# Designing a minibinder for a Brachybacterium carbohydrate-binding protein

The surface this binder covers is mostly loop, with exposed backbone, aromatic rings and small hydrophobic side chains. It belongs to a carbohydrate-binding protein from Brachybacterium, and the sequence here may be just one domain.

Target sequence: MPSFDDMTTDDLRAACEEMRTEIDRRDAEAEARASVVAAVEGYAALRGVSVLEAWRALAPEGVQVPDDPEPAPVPDAPAYVRPTGAHDSYKVGDRVTFQGRVYEAAINAIVWSPLAYPQAWKEVR

Starting design, a helical minibinder of 92 residues: SLSEEFFNALIRLARRYRRAGRVELREFIRGMREHFREFAKKAKPKDVKFAGQLLNQLIDRARAAYKVEKDPRAFLSVVIAMAKEAREFARN

The predicted pose of the binder on its target:
Amino acid sequence: MPSFDDMTTDDLRAACEEMRTEIDRRDAEAEARASVVAAVEGYAALRGVSVLEAWRALAPEGVQVPDDPEPAPVPDAPAYVRPTGAHDSYKVGDRVTFQGRVYEAAINAIVWSPLAYPQAWKEVR
Amino acid sequence: SLSEEFFNALIRLARRYRRAGRVELREFIRGMREHFREFAKKAKPKDVKFAGQLLNQLIDRARAAYKVEKDPRAFLSVVIAMAKEAREFARN
Repeated sequence: MPSFDDMTTDDLRAACEEMRTEIDRRDAEAEARASVVAAVEGYAALRGVSVLEAWRALAPEGVQVPDDPEPAPVPDAPAYVRPTGAHDSYKVGDRVTFQGRVYEAAINAIVWSPLAYPQAWKEVR
Repeated sequence: SLSEEFFNALIRLARRYRRAGRVELREFIRGMREHFREFAKKAKPKDVKFAGQLLNQLIDRARAAYKVEKDPRAFLSVVIAMAKEAREFARN
């Protein structure tokens, strides 16, 4: 682009209009994208399905929606049980189910739950 | 038991500082460690080991709460709740 010193006032006006048009185009694209996302999310809620399933159901014929990588299955773990002392405290690597999620002990001698002492536990996916 | 008395002392200390409305985290932790030192002079070695592990976990949890809130009452309330649970573990 030429420097401002080389532009007439009319050149400056044209450049401003060009930038304004590009900003408006970007805003319209963002708004259109947001509208599509909202509609798909509304569809998913009505159907009681995930957003990904909604995208698959709404995709035009011949358009493929890639699958997300299937997460590794998380093995069942025994429920967290409040320890009664040192002998039944949790140790590094122990896993528990707590409030529908699986956690792994990150330190030894843990007696507190994942809610009470979250830093002692790592959520397992 | 001596372990139960130790955690009761930590609860009383935390409540006193919370009532006062201000506390520096380092001063509070030092106070807890002083109570532990006195407990350790009298208690059986295995009880000292376990209570020490619980104290270290309690301090670590309190520091995390302090980092998030910086409100002096935030980490004191965490200490009180966790010390009450630790007291139950110590009854057996």

All structures and binding outcomes here are computed predictions, not measurements. Each step changes binder residues in the parent sequence, meaning the best design so far. The first parent is the starting design, which has no reliable predicted placement on the target.

Step 1. Problem: Does changing arginine 61 to tyrosine and alanine 86 to phenylalanine make the binder less effective? Solution: Yes, the prediction is less effective. The changes put aromatic rings on helices 3 and 4, but neither design docks reliably, so contacts cannot explain the drop. The parent stays.

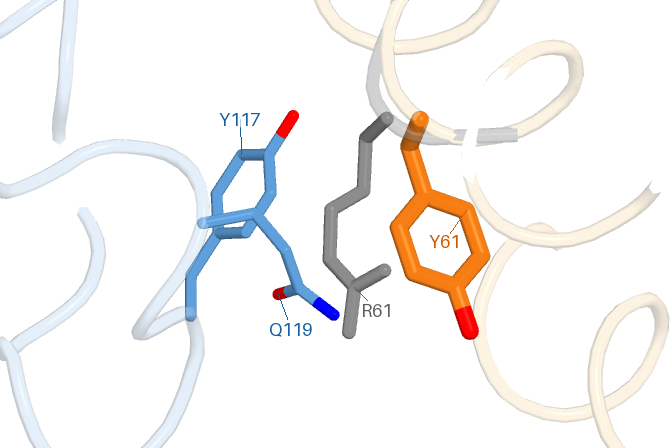
Arginine 61 to tyrosine near target Tyr117 and Gln119, with the old side chain gray, the new one orange and target residues blue. Only one of the repeated predictions is pictured each time, with dashes for its possible hydrogen bonds; the text goes by what most predictions agree on, which may be fewer bonds.

Step 2. Problem: With glutamine 57 to glutamate, arginine 61 to tyrosine and glutamate 85 to glutamine, would you expect stronger or weaker binding? Solution: Weaker, by prediction. Helix 3 becomes more negative and helix 4 loses an acid. There is still no dependable pose to interpret, and the changes are dropped.

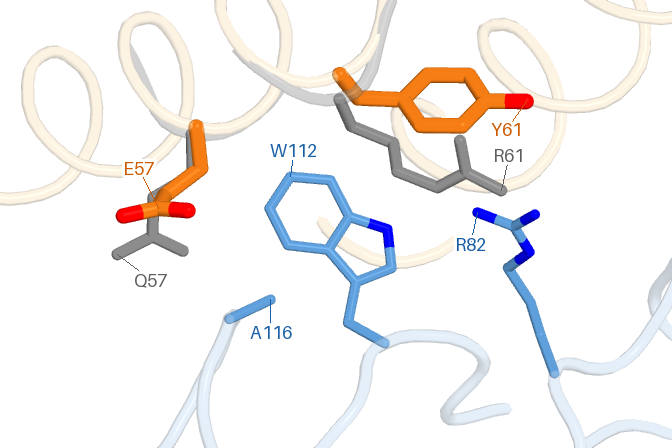
Glutamine 57 to glutamate and arginine 61 to tyrosine, with target Arg82, Trp112 and Ala116.

Step 3. Problem: Is the variant with glutamine 57 to histidine, methionine 82 to arginine and glutamate 88 to arginine a stronger binder? Solution: No, it is predicted to be weaker. Helix 3 gains a ring and helix 4 gains positive charge, but the placement remains uncertain and the cause unclear. The starting design remains the parent.

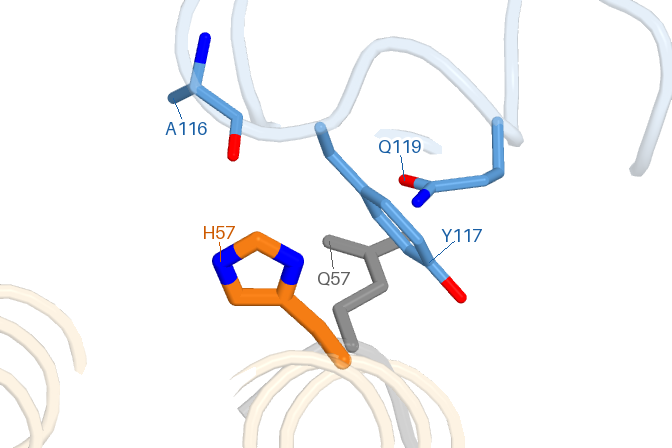
Glutamine 57 to histidine, with target Ala116, Tyr117 and Gln119.

Step 4. Problem: Do alanine 9 to lysine and phenylalanine 89 to leucine render the binder less effective? Solution: No, it is predicted to be more effective. A credible pose appears, with Leu89 on helix 4 resting against target Thr84 and Val111. Lys9, on helix 1, makes no lasting target contact. The smaller leucine may fit these loops better than a rigid ring, though neither change is tried alone. Both are carried forward.

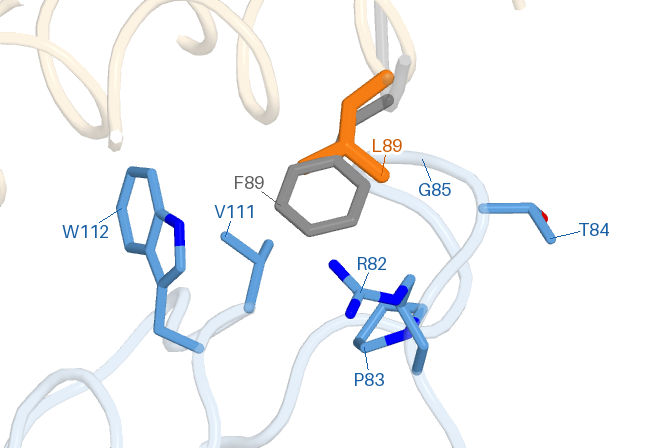
Phenylalanine 89 to leucine, with target Thr84, Gly85, Val111 and Trp112.

Step 5. Problem: Would glutamine 57 to tryptophan, alanine 64 to aspartate and methionine 82 to lysine give a stronger or weaker binder? Solution: Much weaker, as modelled. In the parent, Gln57 lies against target Ile107, Trp112 and Tyr117 and hydrogen-bonds to the backbone of Ala109. Binder Met82 also meets Trp112, while Ala64 grazes target Gln119. The variant loses its defined pose, perhaps because tryptophan crowds the glutamine's niche or lysine brings charge to a hydrophobic contact. The parent stands.

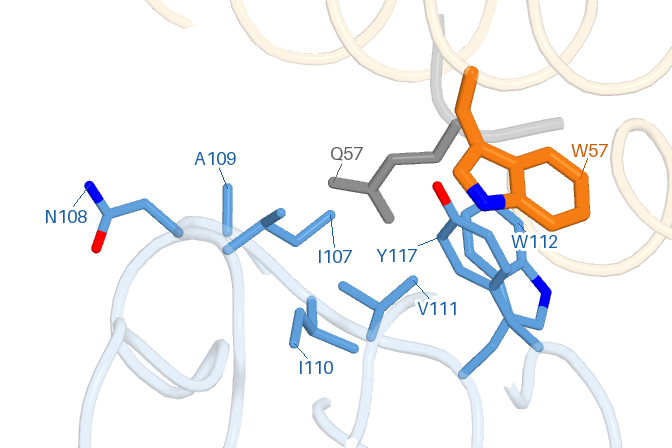
Glutamine 57 to tryptophan, with target Ile107, Ala109, Trp112 and Tyr117.

Step 6. Problem: Do arginine 22 to lysine, alanine 83 to isoleucine and alanine 86 to leucine make a stronger binder? Solution: Yes, the prediction is far stronger. Leu86 reaches target Trp112, which the alanine did not, while loop residue Lys22 and helix 4's Ile83 stay out of contact. Binder Gln57 gains a hydrogen bond to the target's Val111 backbone, and binder Arg61 settles against Trp112 and Ala116. Binder Leu54 leaves Trp112, and Asp60 loses a backbone hydrogen bond to target Gln119. Better burial of the tryptophan plausibly helps, although the changes share the credit. All three enter the parent sequence.

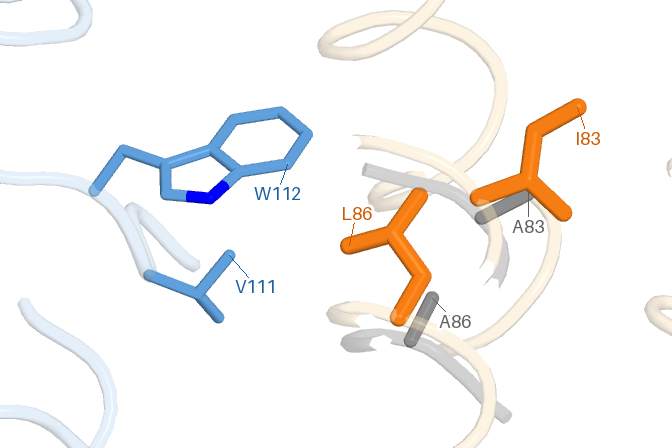
Alanine 86 to leucine and alanine 83 to isoleucine, with target Val111 and Trp112.

Step 7. Problem: Is the binder less effective with arginine 26 to lysine and lysine 84 to glutamate? Solution: No, it is expected to be about equally effective. Position 26, on helix 2, has no steady target contact either way. Reversing the charge at 84 removes a salt bridge to target Glu31, while binder Asn92 gains a hydrogen bond to the target's Thr84 backbone. The bridge may be dispensable, or its loss offset. The parent is retained.

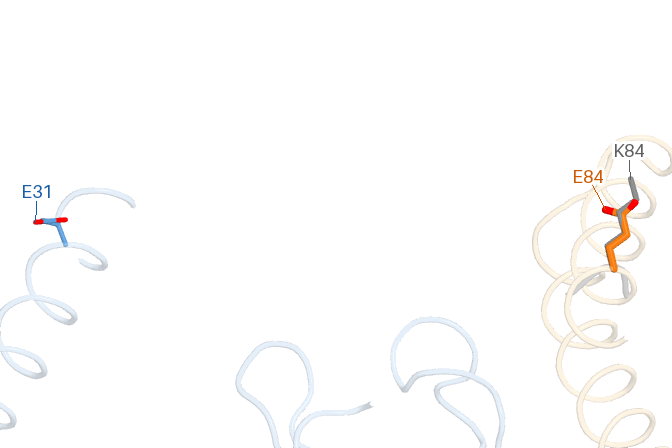
Lysine 84 to glutamate, with target Glu31.

Step 8. Problem: If arginine 18 to glutamate and leucine 86 to glutamate were made, would binding be stronger or weaker? Solution: Far weaker, in the prediction. Position 18, on helix 1, loses its salt bridges to target Asp27 and Glu31. Glu86 still touches target Trp112, but a carboxylate is probably a poor cover for that ring. The pose shifts, separating binder Gln57, Arg61 and Met82 from target Ile107, Ala116 and Trp112, respectively. Neither change is kept.

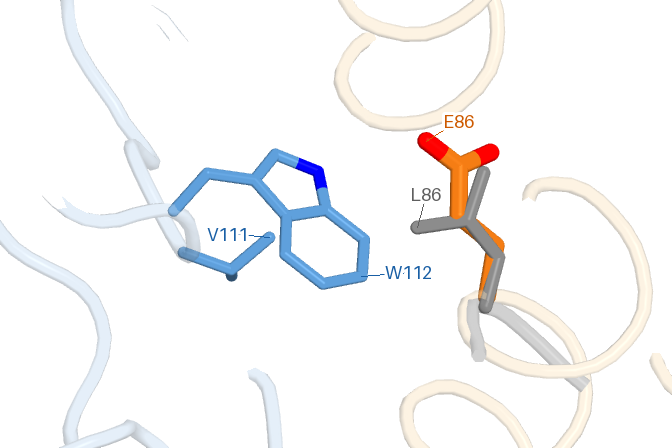
Leucine 86 to glutamate, with target Val111 and Trp112.

Step 9. Problem: Is the variant with aspartate 60 to threonine, arginine 73 to lysine and serine 77 to phenylalanine stronger? Solution: No, its computed binding is much weaker. Thr60 still touches target Tyr117 but lacks the aspartate's hydrogen bond. On helix 4, position 73 gives up target Ile23 and a salt bridge to Asp27. Position 77 gives up target Ala30, Glu31 and a hydrogen bond to the Asp27 backbone. Any of these losses could matter, and the parent stays.

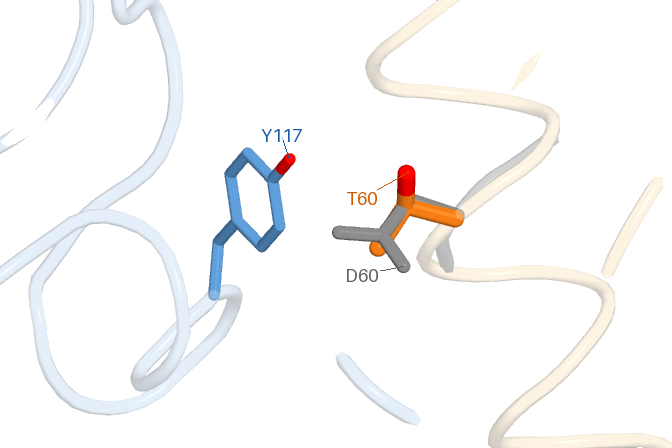
Aspartate 60 to threonine, with target Tyr117.

Step 10. Problem: Do aspartate 60 to alanine and glutamate 85 to aspartate leave the binder less effective? Solution: Yes, far less effective by prediction. The shorter Asp85 keeps the salt bridge to target Arg82 and the hydrogen bond to Trp112, and now leans on that ring instead of target Ala38. Ala60 touches target Tyr117 but cannot hydrogen-bond to its hydroxyl. That bond also disappears in step 9, which suggests it matters without isolating it. Both changes are discarded.

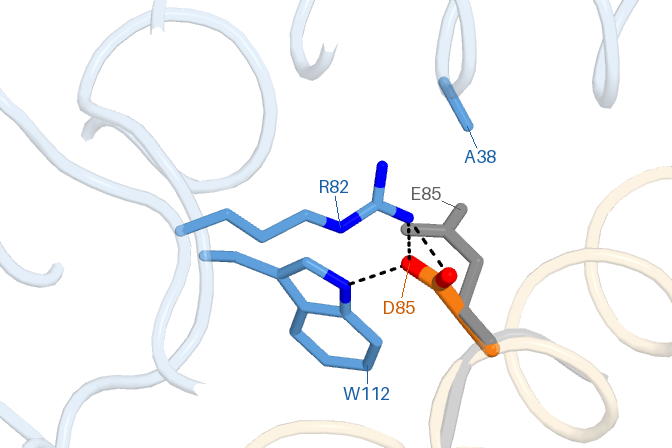
Glutamate 85 to aspartate, with target Ala38, Arg82 and Trp112.

Step 11. Problem: Would you call the variant with arginine 73 to glycine, serine 77 to glutamate and isoleucine 80 to methionine stronger or weaker? Solution: Much weaker, as computed. The pose moves, and these helix 4 positions lose their hold on target Ile23, Asp27, Ala30 and Glu31, including Ile80's contact with Glu31. Glycine may loosen the helix, and the new glutamate may repel the target's acids. The parent is unchanged.

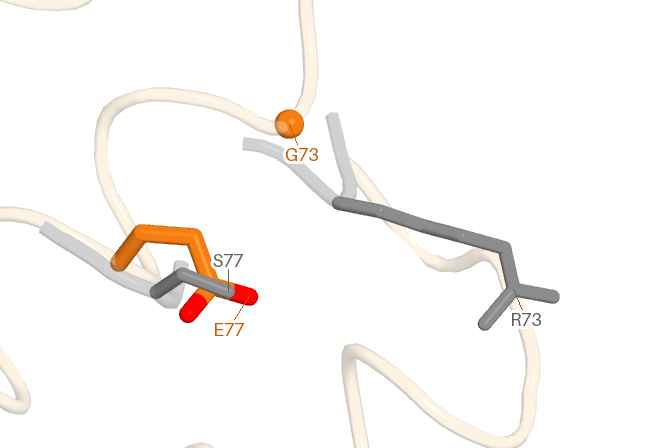
Serine 77 to glutamate and arginine 73 to glycine, with no target residue close enough to draw.

Step 12. Problem: Do phenylalanine 39 to tyrosine, alanine 74 to lysine and valine 78 to lysine yield a stronger binder? Solution: Yes, it is predicted to be stronger. Position 39 on helix 2 and positions 74 and 78 on helix 4 make no steady target contact before or after, so contacts do not explain the gain. Added positive charge might suit this acidic target. All three changes are carried forward.

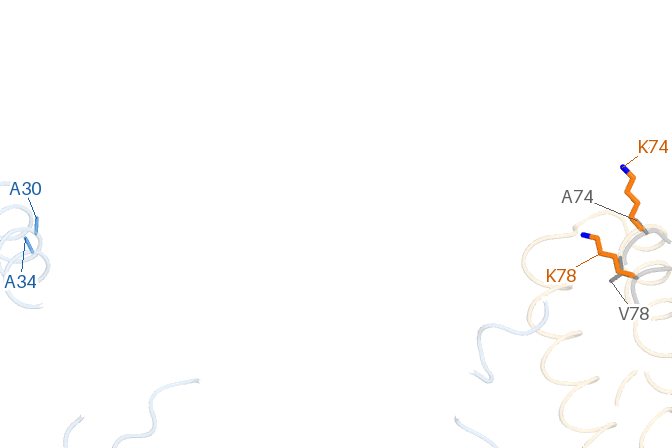
Alanine 74 to lysine and valine 78 to lysine, with target Ala30 and Ala34.

Step 13. Problem: Do alanine 64 to lysine and leucine 89 to alanine make the binder less effective? Solution: Yes, the modelled loss is large. Lys64 meets target Gln119 more fully. Ala89 keeps target Val111 and forms a backbone hydrogen bond with Gly85, but no longer covers Thr84. Binder Gln57 trades its bond to the target's Val111 backbone for one to Asn108, and Asn92 bonds to the Thr84 backbone. The new bonds may not repay the lost hydrophobic packing. The parent stays.

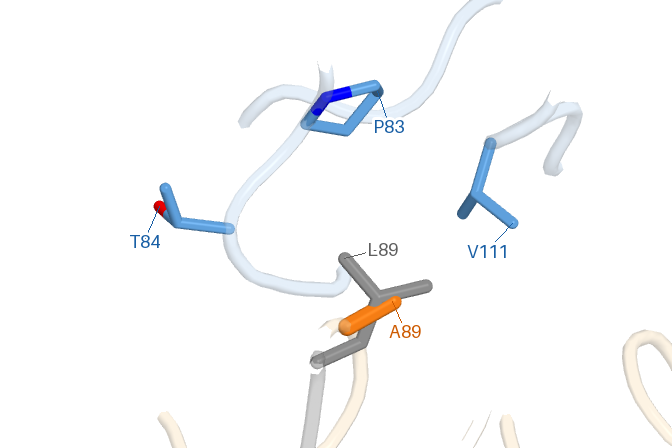
Leucine 89 to alanine, with target Pro83, Thr84 and Val111.

Step 14. Problem: With glutamine 53 to arginine, glutamine 57 to glutamate and leucine 86 to lysine, is binding stronger or weaker? Solution: Far weaker, by prediction. The variant has no trustworthy pose. Charges replace three neutral contacts: Gln53 on target Ala109, Leu86 on target Trp112, and Gln57 along the target backbone. Glutamate has glutamine's shape but normally cannot donate a hydrogen bond, which may contribute. None is kept.

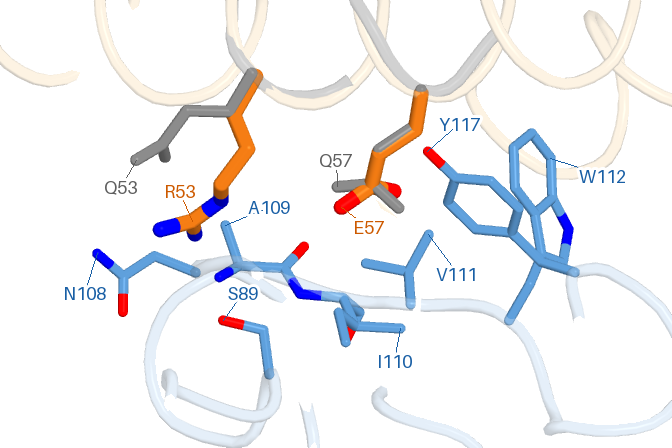
Glutamine 57 to glutamate and glutamine 53 to arginine, with target Ala109, Val111, Trp112 and Tyr117.

Step 15. Problem: Is the variant with glutamine 53 to methionine and leucine 58 to glutamate a stronger binder? Solution: No, it is expected to be much weaker. It no longer docks convincingly. In the parent, Gln53 rests on target Ala109 and Leu58 only brushes target Trp112, so these contacts hardly explain the drop. A charge at 58 might disturb the binder's own helix packing. The parent stands.

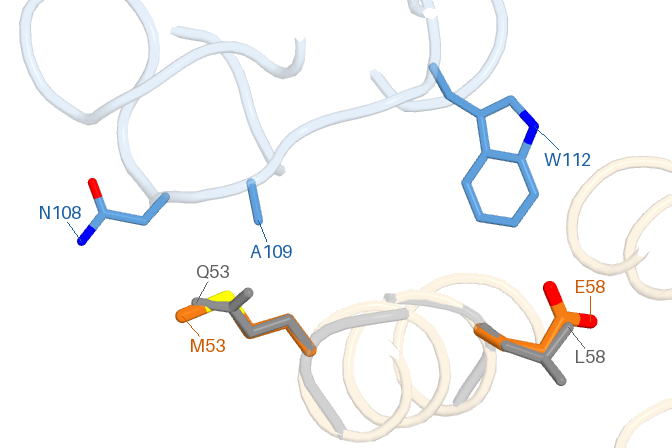
Glutamine 53 to methionine and leucine 58 to glutamate, with target Asn108, Ala109 and Trp112.

Step 16. Problem: Do phenylalanine 50 to tyrosine and glutamate 85 to leucine render the binder less effective? Solution: Yes, predicted binding falls sharply. Tyr50, on helix 3, keeps target Gly85, Ala86 and Ala109 and adds hydrogen bonds to Ser89 and the Gly85 backbone, but loses Val111. Leu85 lies against target Arg82 and Trp112 without the glutamate's salt bridge or hydrogen bond. Binder Arg18 and Arg73 regain salt bridges to target Asp27, apparently too little compensation. Neither change is kept.

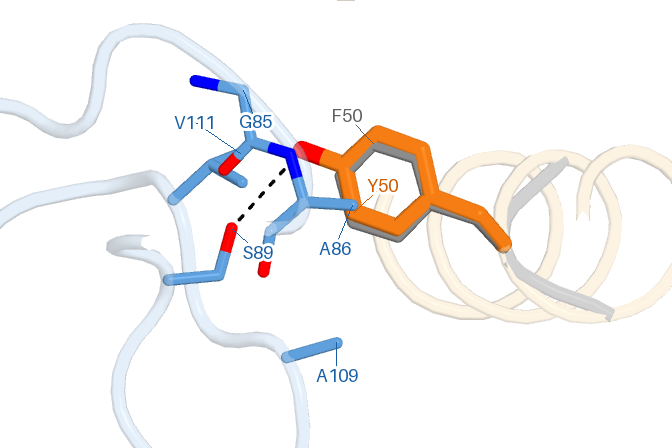
Phenylalanine 50 to tyrosine, with target Gly85, Ala86, Ser89, Ala109 and Val111.

Step 17. Problem: Would glutamine 57 to methionine, arginine 61 to tyrosine and leucine 89 to isoleucine strengthen or weaken binding? Solution: They greatly weaken it in the prediction. No reliable pose survives. Methionine cannot reproduce Gln57's hydrogen bonds. Tyrosine replaces an arginine that spans target Trp112, Ala116 and Tyr117 and bonds to the Ala116 backbone. Isoleucine may also fit target Thr84 and Val111 differently from leucine. The parent is retained.

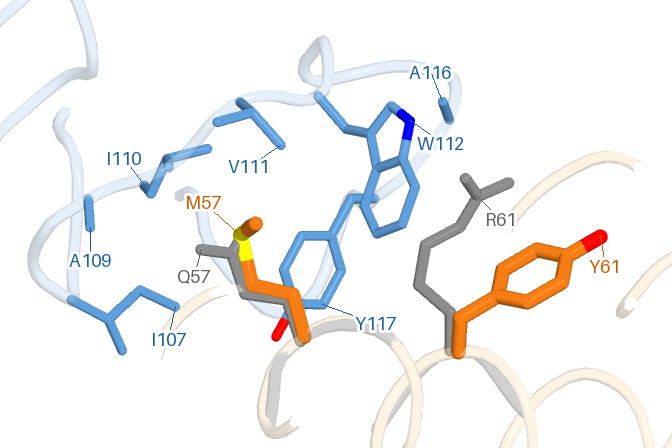
Glutamine 57 to methionine and arginine 61 to tyrosine, with target Ala109, Val111, Trp112, Ala116 and Tyr117.

The best design comes from step 12 and includes the changes from steps 4 and 6. It has a confidently modelled interface and is predicted to bind far better than the start.

Final sequence: SLSEEFFNKLIRLARRYRRAGKVELREFIRGMREHFREYAKKAKPKDVKFAGQLLNQLIDRARAAYKVEKDPRKFLSKVIAMIKELRELARN

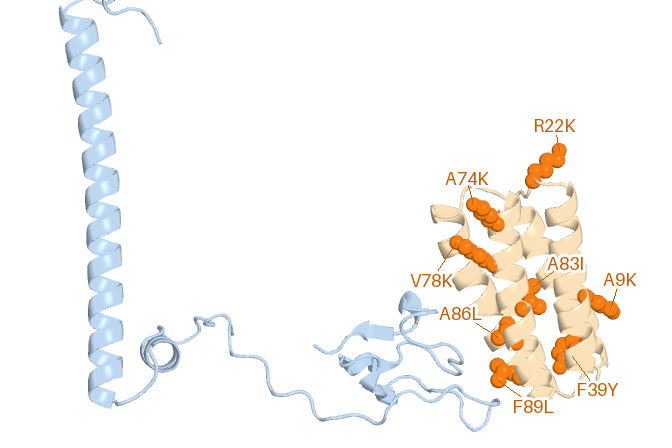
The final complex, with the target pale blue, the binder pale orange and side chains that differ from the start as orange spheres.

So what does this target want? The predictions favor hydrophobic cover from helices 3 and 4: binder Met82 and Leu86 on target Trp112, Leu89 on target Thr84 and Val111, and Phe50 and Leu54 also on Val111. Binder Gln53 adds a neutral contact with target Ala109.

They also favor well-placed polar groups. Binder Gln57 bonds to the target backbone at Ala109 and Val111, and Arg61 does so at Ala116. Binder Asp60 accepts a hydrogen bond from target Tyr117, while Glu85 links target Arg82 and Trp112.

Because changes always come in groups, these preferences are inferences. On that evidence, avoid replacing Gln57 or Arg61, removing the acids at 60 and 85, shrinking Leu89 to alanine, or putting charge at binder positions 58, 82 and 86.